Mutating an antibody Fv against a Bacillaceae sporulation protein

Target, a sporulation protein from Bacillaceae: MDQSLTYLQEVLSNYTEEIDAIRDIDEKISTNQYPSENLFSRDLDEEESRILREIILKEIHHANESGDHERGYQLHEVYELLY

Starting Fv, numbered sequentially along each chain: VH: EVQLVESGGGLVQPGGSLRLSCAASGFTFSDYYMNWVRQAPGKGLEWVGEIKKKAVGYTTHYAESVKGRFTISRDDSKNSLYLQMNSLKTEDTAVYYCARVKIEYPPYGGVDVALDPWGQGTTVTVSS VL: DIVMTQTPLSLSVTPGQPASISCKSSQSRLFDLSSLLLNWVLQKPGQSPQRLIYEASNRDSGVPDRFSGSGSGTDFTLKISRVEAEDVGVYYCMQLLGRPTFGQGTKLEIK

Modelled complex:
């Protein structure tokens, strides 16, 4: 699994019980074994992309606050694709 | 110097077509997403659409007001962005700007997104 | 789409006096993130827009310190401590959280 997608799944685990769309996105990543974040982004609809963009933006700022630069870098890669 | 220059504006009748160009220089054009933004006379700014870069498949998105009528394309070998406008309406009368989407990841973290630079604009007038 | 609402839409100011412009954004669907990608831009007469403020409160390079941005949540303010003749133009708040959306603009004129 792509390294960025591994970090993304970790992030999503915090939201799967609250937001149905996040559960669907997490399921896509788990079942489809995307070789890249680029191929993953192509399977998202507009609503999924909007939701994910907000979560990723929040988590990038959180990673910065905690000093986790590798996680921040990997989430930036996904953010740019979805923007 | 980072620069964008629009061209191709003019007078066209309703139902007509027009193709705008935006020439880029001073930066690696293929690394950036590009936007079109318009401004009707005496009115505010309105986003028209976006084209992404090759690495993400050149995907495009459009404002609802132009979807189905306008097509954004780019030619990275010519550092050029295009807006094909079909089925033009009088409400499409505006100055059309191209703008670069600059997404930065500051060392202290977070994300900064800007439309920077903007071109000087090209005027489209749709009138009978 | 995130709706940006500016007040006032027009402002006439005596040189040397302060000016204040308000911008209110609609909330995002999951989080209140509007300030993170909130910009203020100025369009001077006959020119294209130029950024003044990013992240709601940070001045862009070369912007005079008489310009200041503030606000959080959904309510944002641009202040000019002492208006000068070169400050005339139309001011827009703009969000880049989703597809770019702009406030209606505030036209600043000198009395």

Every structure and outcome here comes from a model's prediction, not from an experiment.

1. Heavy-chain residue H:G110 grazes the target's I60, H61, N64 and H76 (only binder residues carry a prefix, H: or L:). Does G to A at position H:110 raise binding? It doesn't; predicted binding falls sharply. The variant has no reliable pose, and there may be no room here for even a methyl group.

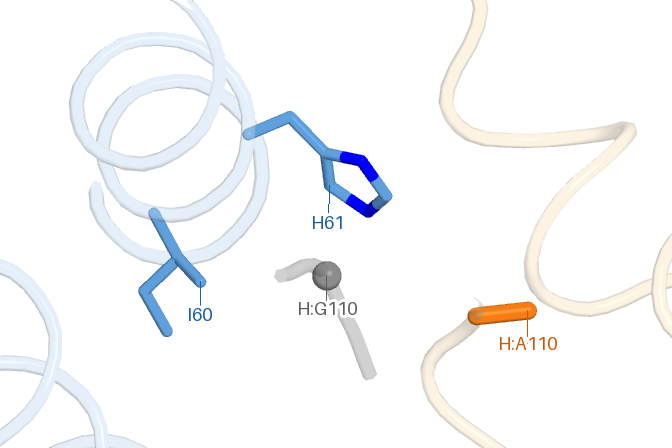
G to A at position H:110, overlaid on the template's pose, with the old residue gray, the new one orange, and target I60 and H61 blue. Throughout, dashed lines are the polar contacts of just the one model drawn; the discussion ignores those that don't recur across predictions.

2. True or false: G to Y at position H:110, the same lightly touching glycine, costs binding. True; much of the predicted binding is lost, again without a dependable pose. Since small and large replacements both suffer, the loop may need glycine's compactness or backbone freedom.

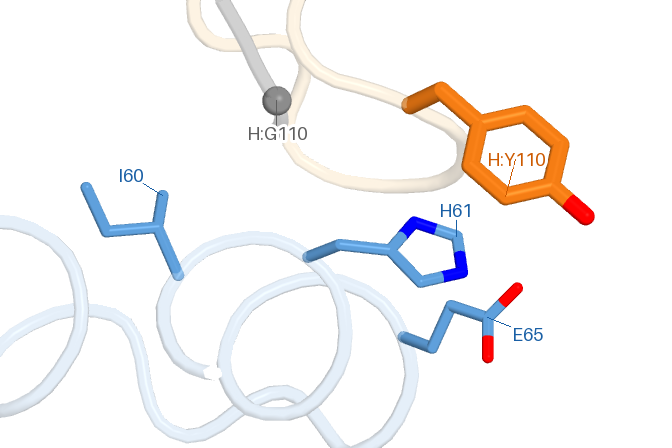
G to Y at position H:110, with target I60, H61 and E65.

3. Light-chain residue L:L36 rests against target L57 and H61. What's the likely effect of L to N at position L:36? Likely a large loss in binding. No convincing complex emerges, plausibly because a polar amide replaces leucine's hydrophobic contact poorly.

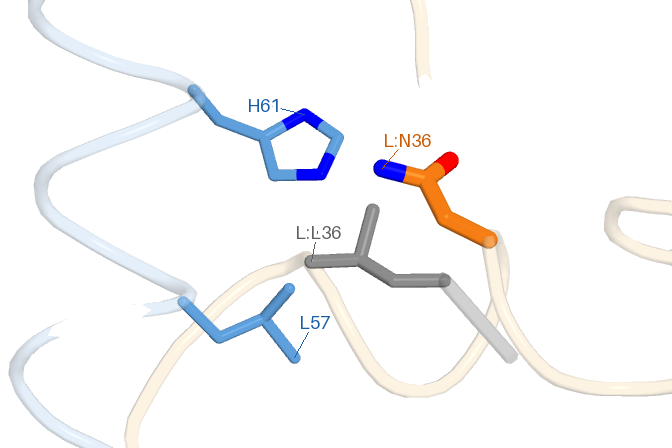
L to N at position L:36, overlaid on the template's pose, with target L57 and H61.

4. H:L115 makes no lasting target contact. Is it correct that L to F at position H:115 outperforms the template? Incorrect; it is predicted to underperform. Its placement is uncertain, so contacts offer no explanation, though the ring might disturb the loop's base.

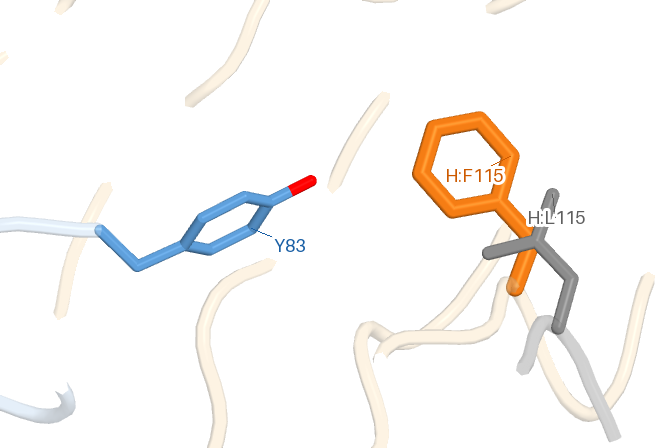
L to F at position H:115, with target Y83.

5. L:G98 only brushes R53 and Y83. Does G to Y at position L:98 make the binder stickier? Yes, it is predicted to be stickier, and it becomes the template. The tyrosine lies against R50 and E54 and hydrogen-bonds to E54, probably filling unused space. L:D1 also gains a salt bridge to R50, while approaching the like-charged E46.

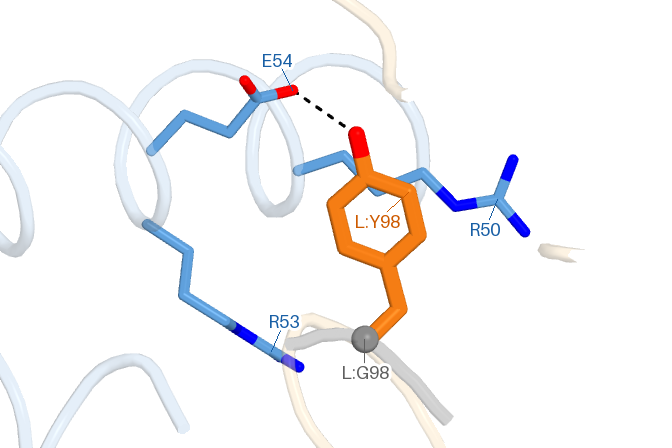
G to Y at position L:98, with target R50, R53 and E54.

6. H:V113 sits against Y83. Say whether V to Q at position H:113 raises binding. It doesn't; it lowers predicted binding. Glutamine keeps that contact and hydrogen-bonds to R53 and Y79. Elsewhere, backbone bonds form to N64 and R53 but vanish from N38 and Y83. The new bonds may not repay the cost of burying an amide.

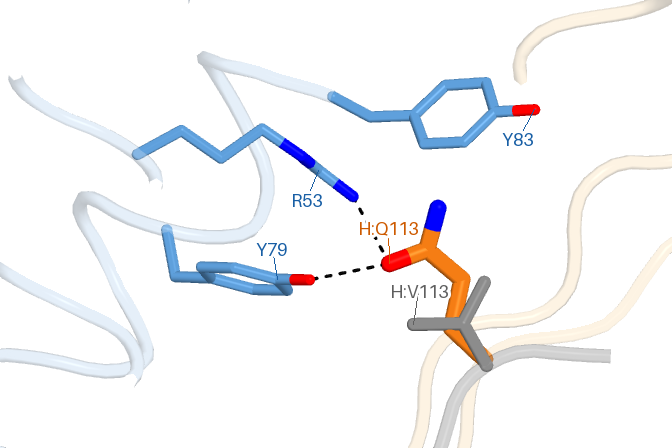
V to Q at position H:113, with target R53, Y79 and Y83.

7. This trial combines K to H at position H:53, I to Y at H:103, E to R at H:104 and G to Q at H:109. In the template, H:K53 pairs with E80, H:I103 contacts Y79, E80 and Y83, H:E104 lacks a steady partner, and H:G109 skims N64. True or false: the combination costs binding. True; computed binding drops steeply. The pose shifts, the E80 salt bridge becomes a hydrogen bond, and H:Y103 disengages. H:R104 reaches H61 and E65, and H:Q109 meets Y73, apparently without compensating. No single mutation can be blamed.

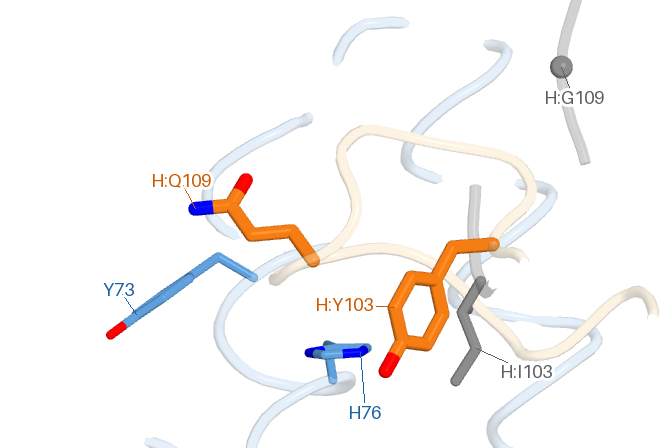
G to Q at position H:109 and I to Y at H:103, with target Y73 and H76 and the template overlaid on the new pose.

8. Take Y to F at position H:33, P to L at H:106, V to Q at H:113 and L to V at L:33. H:Y33 touches E80 and bonds to its backbone, H:P106 has no stable contact, H:V113 meets Y83, and L:L33 meets E54 and L57. What's the likely effect? Likely a gain in binding, and all four enter the template. H:F33 lies against L81 and Y83, the H:L106 backbone bonds to N64, H:Q113 bonds to Y79, and L:V33 keeps E54, although H:K53 loses its salt bridge. The glutamine hurt on its own, so its companions may either accommodate or outweigh it.

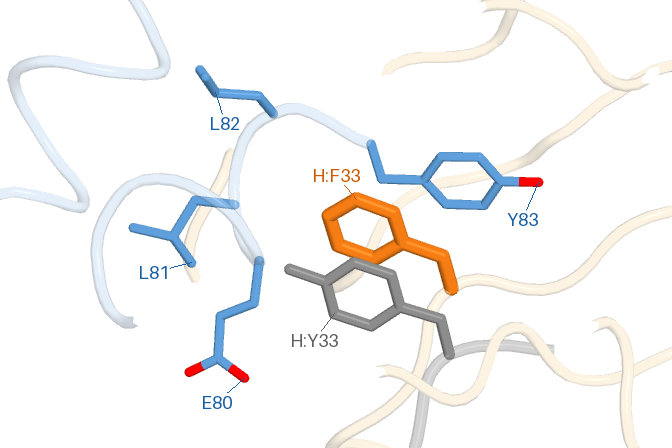
Y to F at position H:33, with target E80, L81, L82 and Y83.

9. Consider A to Q at position H:55, V to A at H:56, R to Y at L:29 and L to Y at L:30. The H:A55 backbone bonds to R42, H:V56 touches N38 and L81, L:R29 pairs with E47, and L:L30 nestles among I19, I51, E54 and I55. Is it correct that this variant outperforms the template? Incorrect; it is predicted to underperform by far. H:A56 and L:Y29 hardly reach the target, while L:Y30 bonds to E47 but leaves I19 and I55. Lost packing and the lost E47 salt bridge probably both contribute.

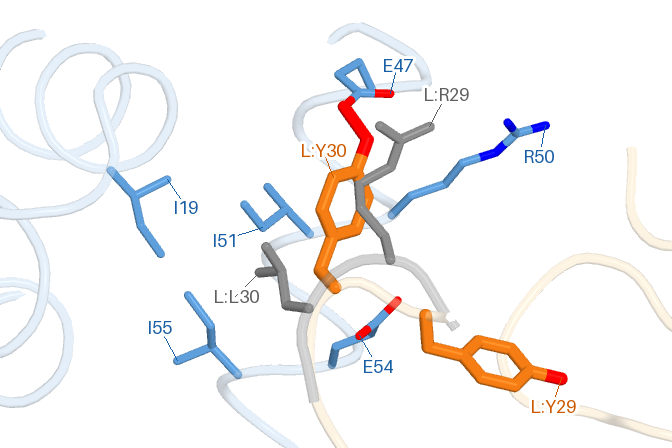
L to Y at position L:30 and R to Y at L:29, with target I19, E47, R50, I51, E54 and I55.

10. Now come A to Q at position H:55, V to F at H:56, R to H at L:29 and F to L at L:31. The first three start with the same contacts as in trial 9, and L:F31 touches Y15, E54, I55 and K58. Is this binder stickier? No, it is modelled as far less sticky. L:L31 keeps those partners and H:F56 meets E80 and L81, but H:Q55 only grazes N38 and L:H29 loses contact. The missing E47 salt bridge is again a suspect, though not isolated here.

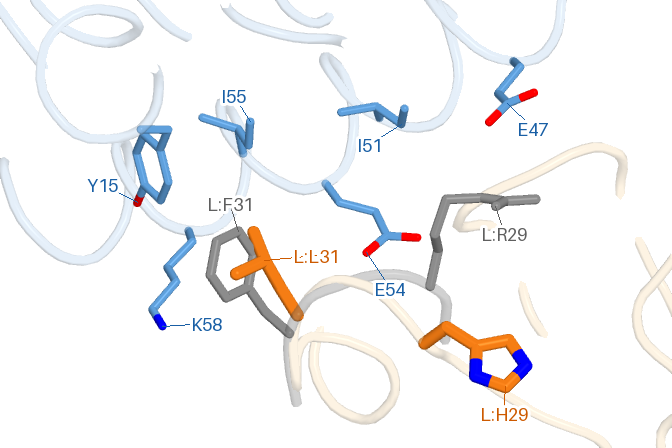
F to L at position L:31 and R to H at L:29, with target Y15, E47, I51, E54, I55 and K58.

11. H:I103 contacts Y79, E80 and Y83. Say whether I to V at position H:103 raises binding. It doesn't; predicted binding is flat, and the template stays. Valine keeps Y79 and E80, while Y83 trades several partners for L:Y98 and L:R99, which may balance the change.

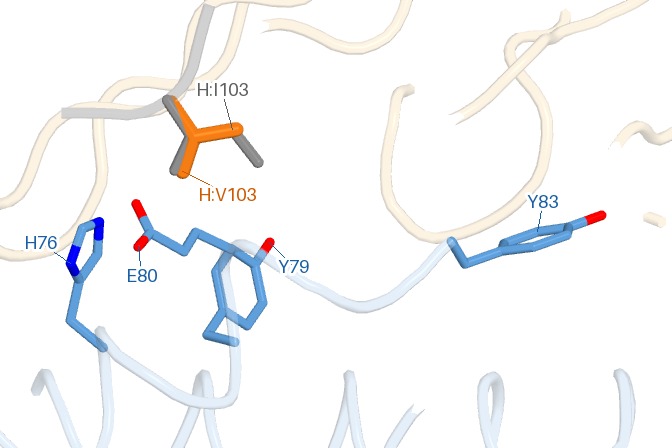
I to V at position H:103, with target H76, Y79, E80 and Y83.

12. This trial joins F to N at position H:33, K to S at H:52, E to G at H:104 and Y to R at L:98. H:F33 covers L81 and Y83, H:K52 bonds to the L82 backbone, H:E104 brushes H76, and L:Y98 engages R50 and E54. True or false: these mutations cost binding. True; the expected loss is large. The binder shifts, H:N33 disengages, and H:S52 and H:G104 make only glancing contact. L:R98 pairs with E46 and meets R53 and Y83. Removing two aromatic rings may matter, but the four effects cannot be separated.

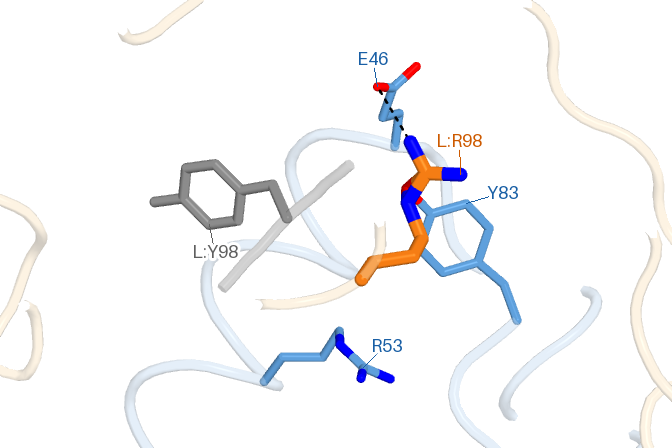
Y to R at position L:98, with target E46, R53 and Y83 and the template overlaid on the new pose.

13. L:L97 leans on E54. What's the likely effect of L to F at position L:97? Likely a loss in binding. The ring spreads over R50, R53 and E54, but L:R29 loses its E47 salt bridge and its backbone bond to E54. The added bulk seems to displace a more valuable neighbour.

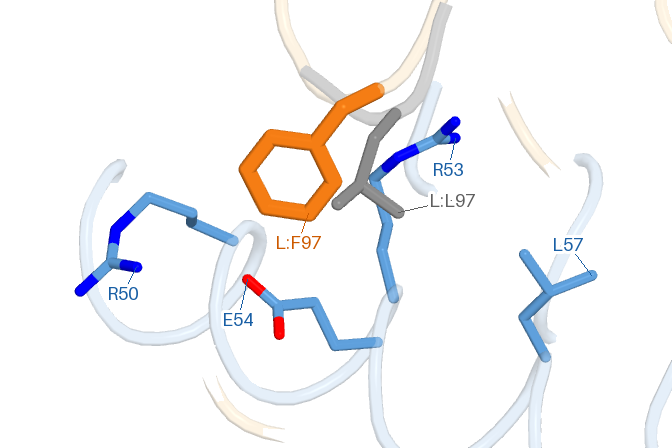
L to F at position L:97, with target R50, R53, E54 and L57.

14. L:R29 pairs with E47, sits near R50 and bonds through its backbone to E54. Is it correct that R to Y at position L:29 alone outperforms the template? Incorrect; its computed binding is weaker. Tyrosine merely skims E54, which suggests that the charge pair matters. The loss is smaller than in trial 9, so the other mutations there probably added harm.

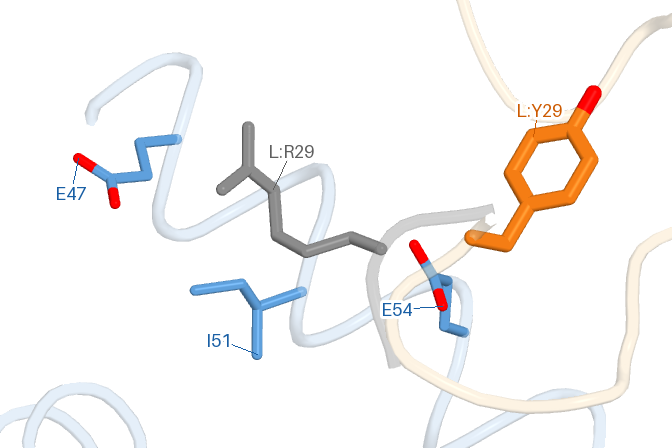
R to Y at position L:29, with target E47, I51 and E54.

15. H:I103 still lies against Y79, E80 and Y83. Does I to M at position H:103 make the binder stickier? No, it is predicted to be about equally sticky, so isoleucine stays. Like valine, methionine retains Y79 and E80 and gives up Y83, suggesting that several nonpolar shapes serve here.

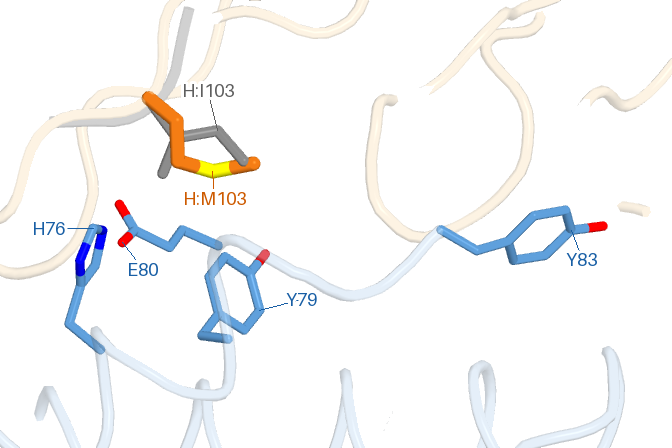
I to M at position H:103, with target H76, Y79, E80 and Y83.

16. L:L37 presses against L57. Say whether L to A at position L:37 raises binding. It does, by prediction, and the variant becomes the template. Alanine scarcely reaches L57. H:K52 gains a bond to the L81 backbone, while H:Q113 loses Y83 and L:D1 loses R50. These contacts don't clearly explain the gain, though relief of crowding is possible.

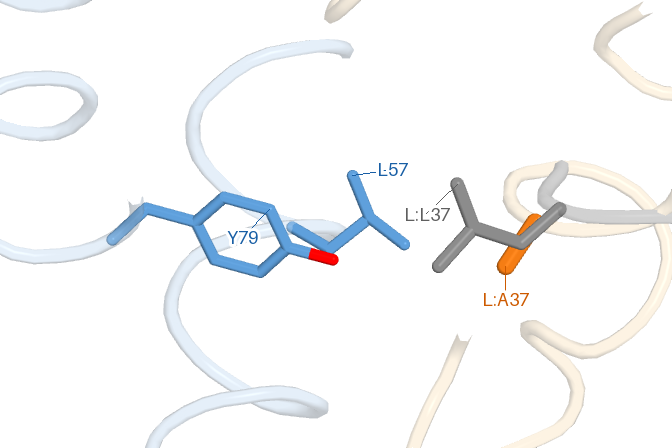
L to A at position L:37, with target L57 and Y79.

The best design carries H:F33, H:L106, H:Q113, L:V33, L:A37 and L:Y98, and is predicted to bind far better than the start: VH: EVQLVESGGGLVQPGGSLRLSCAASGFTFSDYFMNWVRQAPGKGLEWVGEIKKKAVGYTTHYAESVKGRFTISRDDSKNSLYLQMNSLKTEDTAVYYCARVKIEYLPYGGVDQALDPWGQGTTVTVSS VL: DIVMTQTPLSLSVTPGQPASISCKSSQSRLFDVSSLALNWVLQKPGQSPQRLIYEASNRDSGVPDRFSGSGSGTDFTLKISRVEAEDVGVYYCMQLLYRPTFGQGTKLEIK

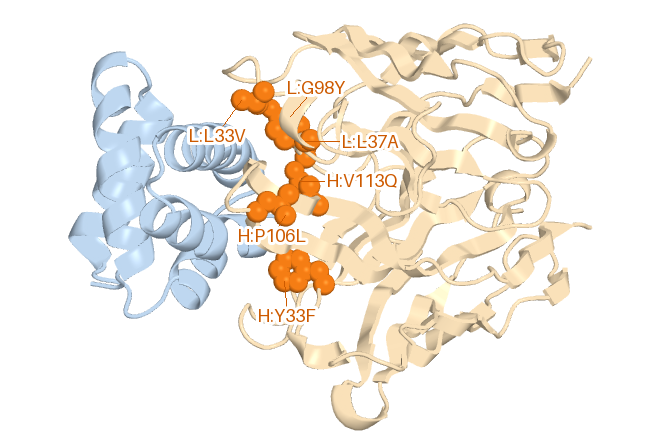
The final complex, with the target pale blue, the binder pale orange and side chains that differ from the start as orange spheres.

Along the target's E46 to H61 stretch, the predictions favor a positive charge at L:29 for E47, tyrosine at L:98 against R50 and E54, leucine at L:36 against L57, and a small side chain at L:37. Hydrophobic L:L30 and L:F31 cover the patch formed by Y15, I19, I51 and I55, though neither is tested alone.

Around Y79 to Y83, they favor a medium-sized nonpolar residue at H:103. H:F33 and H:Q113 also sit there, but are supported only as a set with H:L106 and L:V33. The predictions argue for keeping glycine at H:110, and against asparagine at L:36, phenylalanine at L:97 or H:115, and extra contacts that come at the price of the E47 salt bridge.